# Binder mutations at a helix-and-strand site of a NIPSNAP domain-containing protein

The site on this NIPSNAP domain-containing protein from Chloroflexota poses a mixed chemical problem. Aromatic and aliphatic side chains lie among charged groups on helices and strands, so a binder must displace water from greasy surfaces without leaving polar groups unpaired.

Target sequence: MKYALRNTWVCQRGKSPEAMTGFKAVAENYRNMGVVTRLYVDISGDMDVIVMELEIDSLDGYFKDHRAFYAGMDDATKGLIDGLNENTSSGKRVLYEIIEL

Starting 76-residue minibinder: SKLNFDLDYDPDDANKKVSDLDDDGLFFRILADHINKNISSPGLRKKLRREAVELMEKIESFDEVFALVVRLVREA

Co-folded model of the target and the binder:
């Protein structure tokens, strides 16, 4: 079974560029681990909304990759993640099942 | 080891600091989001979240627990 894990984040006013830098760093790390990762910016609905979406083959696999990501990240990446928490005001996580056609 | 989650969790009120959670906490939020998305009754939401925690304590596989919780929600 294949899933899309979609994380939607509302950035603090004026902090979207800083938050995007952090999301790009996180996304690049997942992509280096072989996880299909996409970033989206809302351009018509809500201001300052960034979405990061991961394609995962299983939840057990995702949590293994999530643990590996945090175990392997350097101090610069930790700083960028701390910045994400400081530059965002709210977040939402949705898990979709991908229906194969 | 006994899991101690916020059984009153509501994803519409959820904070943004999910990076502070261990794997079990993060997984519980995924389960709670599924419950709250599909169940409108606060009492039933709380009952199903409690049942989800019980499954997490008994079953090691996240995929198996998630499938069981999806079934519980569908049958509720």
């Amino acid at each position: 079974m294949k899933y899309a894990l979609r994380n939607t984040w509302v950035c603090q006013r004026g902090k979207s560029p800083e938050a995007m830098t952090g999301f790009k760093a996180v996304a690049e790390n997942y992509r280096n681990m072989g996880v299909v990762t996409r970033l989206y910016v809302d351009i018509s609905g809500d201001m300052d909304v960034i979405v990061m979406e991961l394609e995962i083959d299983s939840l057990d696999g995702y949590f293994k990759d999530h643990r590996a990501f945090y175990a392997g990240m350097d101090d610069a990446t930790k700083g960028l993640i701390d910045g994400l928490n400081e530059n965002t005001s709210s977040g939402k996580r949705v898990l979709y099942e991908i229906i194969e056609l | 080891s006994k899991l101690n989650f916020d059984l009153d969790y509501d994803p519409d009120d959820a904070n943004k600091k999910v990076s502070d959670l261990d794997d079990d906490g993060l997984f519980f939020r995924i389960l709670a989001d599924h419950i709250n998305k599909n169940i409108s009754s606060p009492g039933l939401r709380k009952k199903l979240r409690r049942e989800a925690v019980e499954l997490m304590e008994k079953i090691e596989s996240f995929d198996e627990v998630f499938a069981l919780v999806v079934r519980l929600v569908r049958e509720a």

All structures and binding effects described here are computed rather than measured. Each design is compared with the working design, the best variant up to that point. Mutations always refer to the binder.

## K16V and L21P

Benchmarked against the starting sequence, the K16V/L21P variant ranks far higher for predicted binding. In the binder's loop, K16 only grazes the target and L21 has no lasting partner. V16 rests against target W9 and G91, and P21 against target Y70. Binder K17 and V18 gain backbone hydrogen bonds to target R93 and N85, respectively. The whole loop seems better seated, although neither mutation can be credited alone. Both are carried forward.

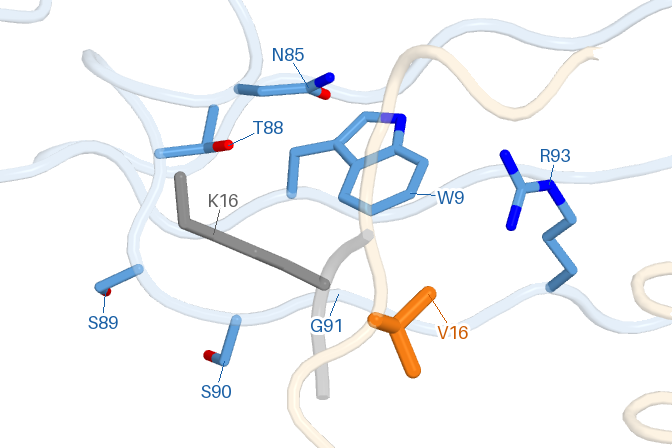
K16V beside target W9, G91 and R93, with the old side chain gray, the new one orange and target residues blue. The close-ups each come from a single predicted structure, whose polar contacts are dashed; a bond that most other predictions lack is treated as absent in the text.

## F27V

With F27V in place, the binder is predicted to bind far worse. This helix 1 position still touches target F63, but valine offers much less surface than a phenyl ring. Binder K17 and V18 also lose their backbone hydrogen bonds to target R93, and new contacts from binder N15 apparently do not compensate.

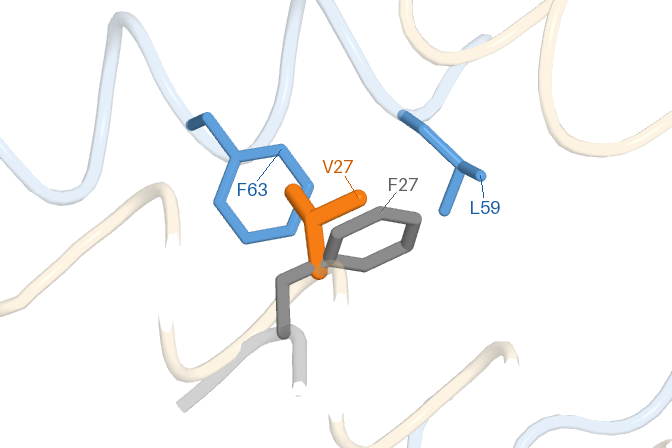
F27V with target L59 and F63.

## F27V and F62H

In the F27V/F62H variant, modelled binding is far weaker than in the working design. Binder F62, in helix 3, lies against target L59, D60 and F63; histidine adds a hydrogen bond to D60 but loses F63. Because F27V alone is already very costly, the effect of histidine is unresolved.

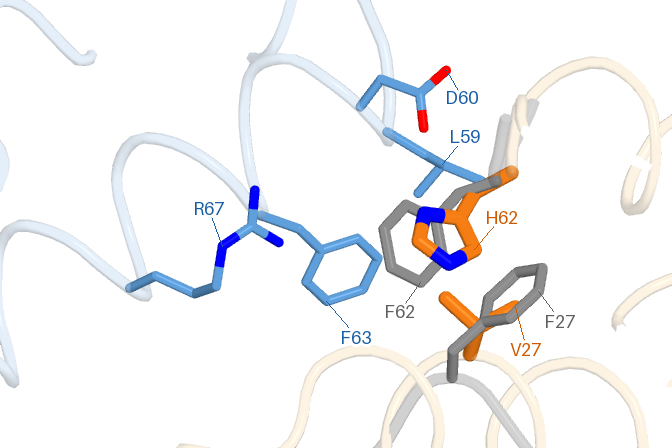
F62H and F27V with target L59, D60 and F63.

## D20E and F62L

The D20E/F62L variant ranks below the working design for predicted binding. E20 keeps the loop's backbone hydrogen bonds to target H66 and Y70 and reaches target R93, while L62 retains the partners of phenylalanine. However, binder S19 loses contact with target I81, and binder D23 loses its hydrogen bond to target H66. Either mutation could be responsible.

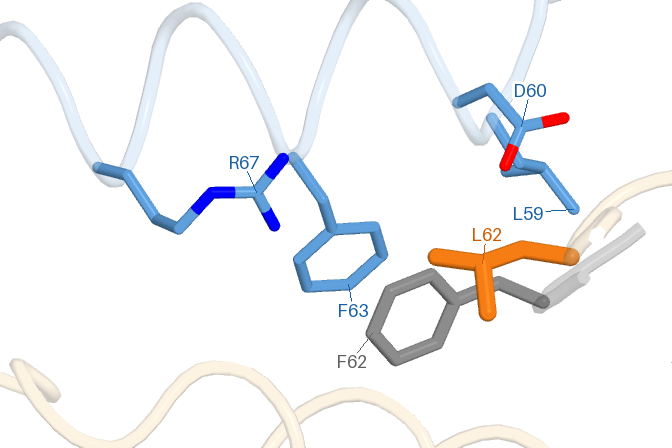
F62L with target L59, D60 and F63.

## F27Y

With F27Y, the binder is expected to bind far worse. F27 contacts target F63, but the tyrosine variant cannot be placed reliably, so its contacts are unknown. Taken with F27V, this suggests a position suited to a large nonpolar ring, with little tolerance for an added hydroxyl.

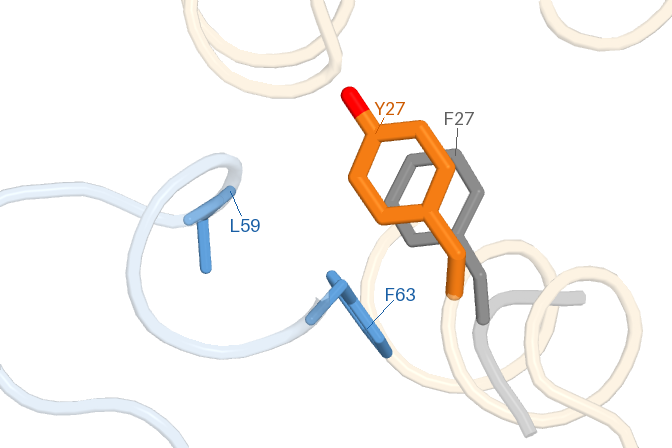
F27Y with target L59 and F63.

## V16R

In the V16R variant, computed binding is weaker than in the working design. Valine sits against target W9 and G91, whereas arginine only brushes them, much as the original lysine does. A compact hydrophobic group probably suits this strand surface better than a long, charged one.

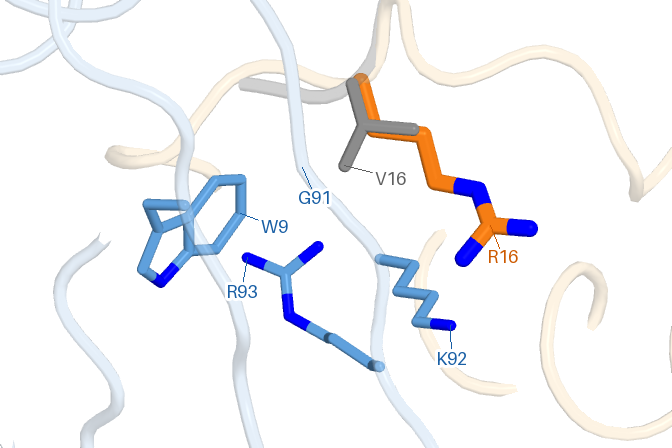
V16R with target W9 and G91.

## D23V

Compared with the working design, D23V ranks about equally for predicted binding. In helix 1, aspartate forms a salt bridge with target R67 and a hydrogen bond with target H66. Valine can form neither, yet touches both residues and target F63, so nonpolar contact may offset the loss. The working design retains D23.

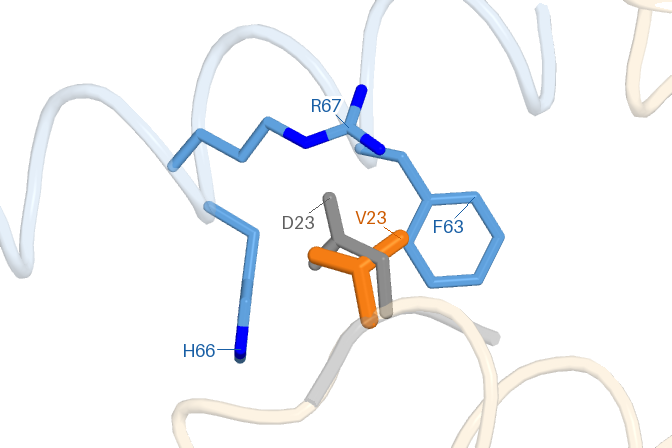
D23V with target F63, H66 and R67.

## F62M

With F62M in place, predicted binding is far worse. Methionine preserves the backbone hydrogen bond to target D60 and contact with target F63, but no longer lies against L59 or D60. A flexible chain seems a poor substitute for the broad ring, despite being hydrophobic.

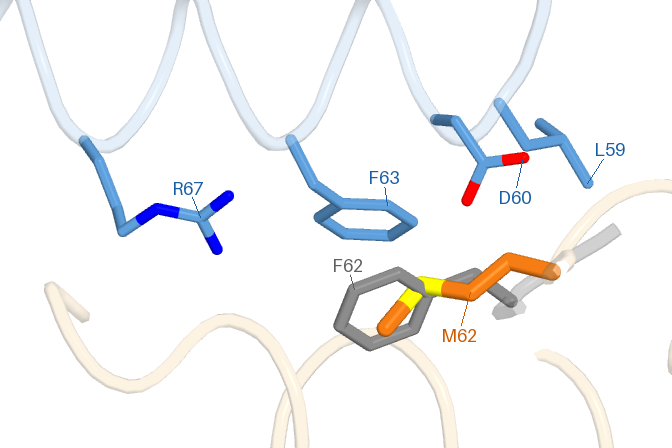
F62M with target L59, D60 and F63.

## D20A

The D20A variant has weaker modelled binding than the working design. The backbone hydrogen bonds to target H66 and Y70 persist, so the contacts do not explain the decline. Aspartate may help shape the binder's loop.

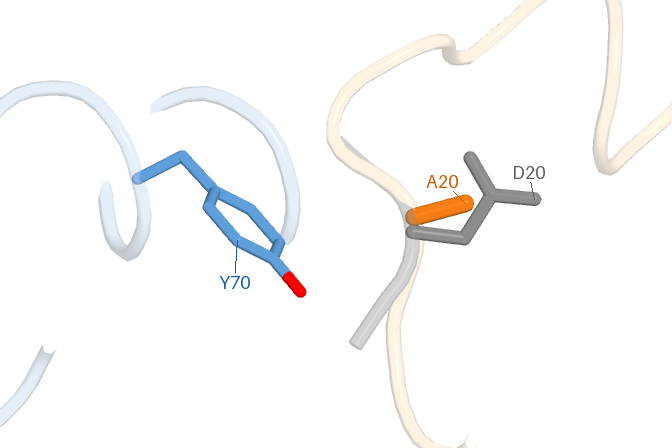
D20A with target Y70.

## L26I

Benchmarked against the working design, L26I ranks higher for predicted binding. Both isomers reach from helix 1 to target F63, H66 and R93. The unchanged partners leave the gain unexplained, though branching nearer the backbone may improve the fit. L26I joins K16V and L21P in the working design.

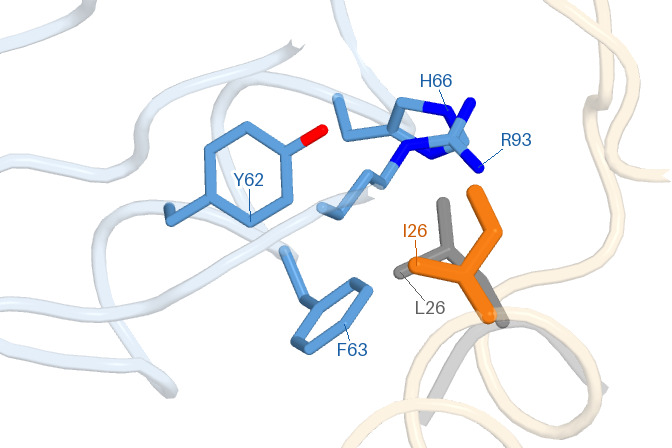
L26I with target F63, H66 and R93.

## S61F and F62L

With S61F and F62L together, the binder is expected to bind far worse. Binder S61, just before helix 3, hydrogen-bonds to target D60, and F62 covers target L59 and F63. The variant yields no dependable model of the complex. Losing the serine hydroxyl, adding bulk there or removing the ring at 62 could each contribute.

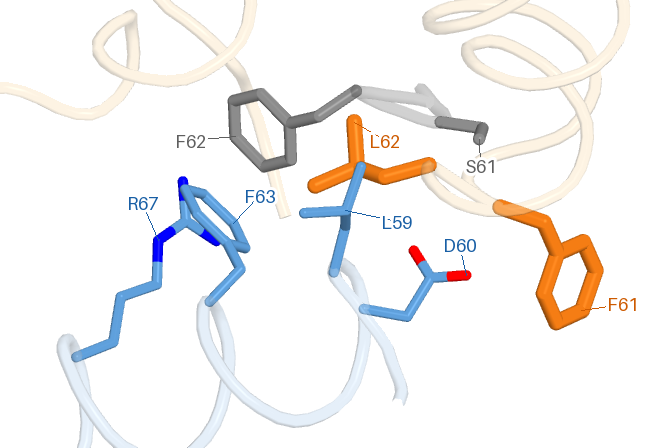
S61F and F62L with target L59, D60 and F63.

## S19L

In the S19L variant, computed binding is stronger than in the working design. Serine hydrogen-bonds to target Y70 and touches target I81. Leucine gives up that bond but spreads across I81, L84 and N85 on a target helix, keeping the backbone hydrogen bond to N85. Greater hydrophobic burial probably outweighs the loss, even as binder I26 parts from target H66. S19L is carried forward.

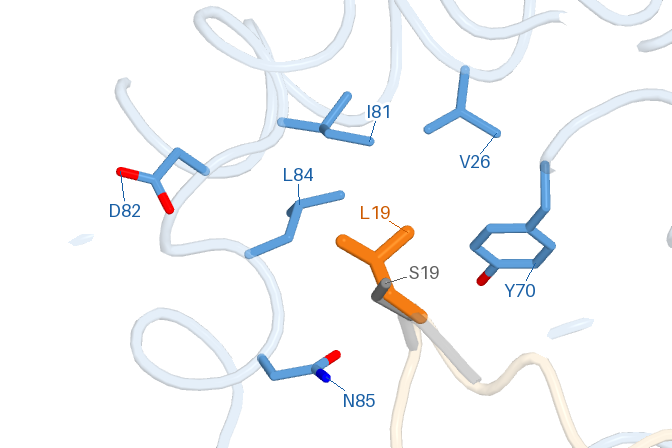
S19L with target Y70, I81, L84 and N85.

## P21I and F62S

The P21I/F62S variant ranks far below the working design for predicted binding. I21 still meets target Y70, but the small, polar S62 no longer covers target L59 and D60. Binder K17 and L19 also lose backbone hydrogen bonds to target R93 and N85. Ring loss is a plausible cause given F62M, but removing proline may also loosen the loop.

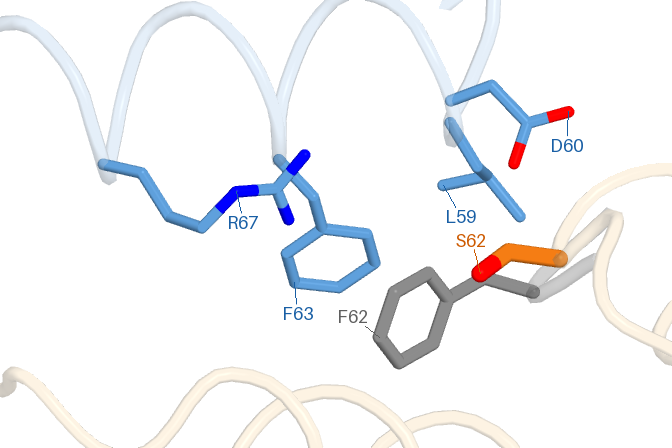
F62S with target L59, D60 and F63.

## D20G

With D20G in place, the binder is predicted to bind worse. Glycine maintains the backbone hydrogen bonds to target H66 and Y70, but neighbouring contacts shift: target W9 meets binder L19 instead of V16, and binder K17 loses its bond to target R93. As with alanine, a role for aspartate in loop shape would fit.

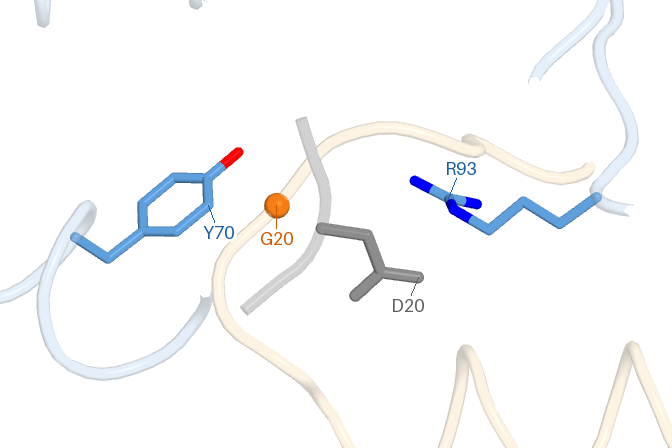
D20G with target Y70 and R93.

## D23E and D63M

In the D23E/D63M variant, modelled binding is far weaker than in the working design. Binder D23 pairs with target R67, while binder D63 hydrogen-bonds to the backbone of target L59 and D60, despite the latter's like charge. Methionine's side chain is unlikely to replace those bonds, but the variant's placement is uncertain and neither mutation is tested alone.

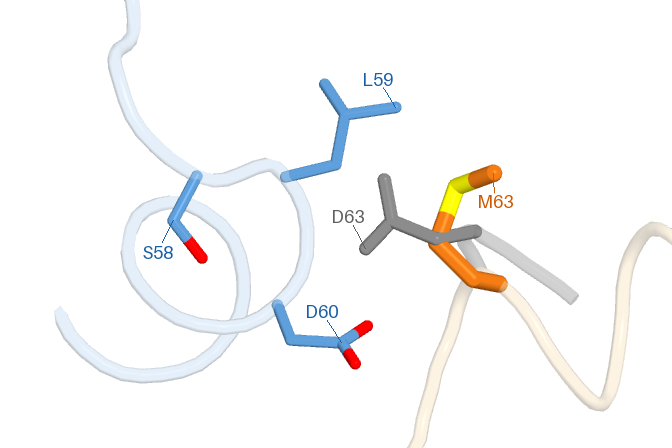
D63M with target S58, L59 and D60.

## V18M

Against the working design, V18M ranks lower for predicted binding. Valine nestles among target W9, F23 and T88, with backbone hydrogen bonds to target N85 and R93. Methionine keeps W9 but moves toward target G91, K92 and R93, losing F23, T88 and the N85 bond. The longer chain may displace the loop, and valine is retained.

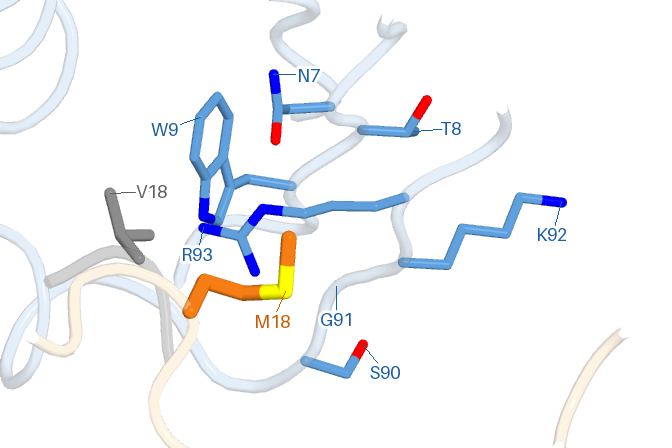
V18M with target W9, G91, K92 and R93.

## Final design and site preferences

The best design carries K16V, S19L, L21P and L26I. It ranks far above the start for predicted binding, and its interface is modelled with confidence.

Final sequence: SKLNFDLDYDPDDANVKVLDPDDDGIFFRILADHINKNISSPGLRKKLRREAVELMEKIESFDEVFALVVRLVREA

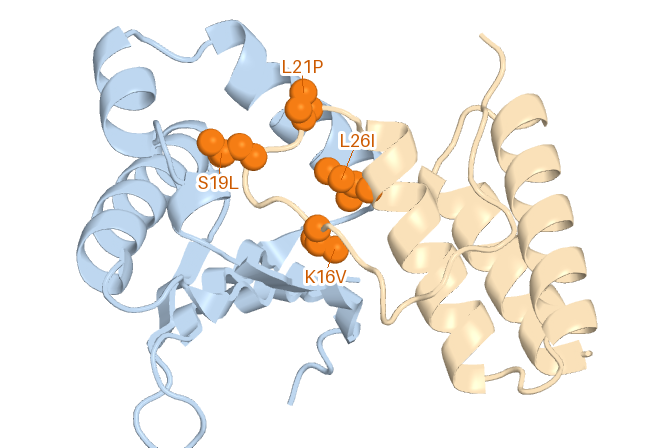
The final complex, with the target pale blue, the binder pale orange and the mutated side chains as orange spheres.

The predictions favor a binder loop that combines backbone hydrogen bonds to target H66, Y70, N85 and R93 with well-sized nonpolar side chains. That means valines at 16 and 18 against target W9, leucine at 19 against target I81 and L84, and proline at 21 against target Y70, although proline's contribution is not isolated. Aspartate is preferred at 20.

On the binder's helices, they favor isoleucine at 26 and, especially, phenylalanines at 27 and 62 over target L59 and F63. Binder S61 and D63 supply hydrogen bonds around target D60, with their individual importance untested, while position 23 accepts aspartate or valine. The changes predicted to be worth avoiding are long charged residues at 16, methionine at 18, alanine or glycine at 20, and replacement of either phenylalanine.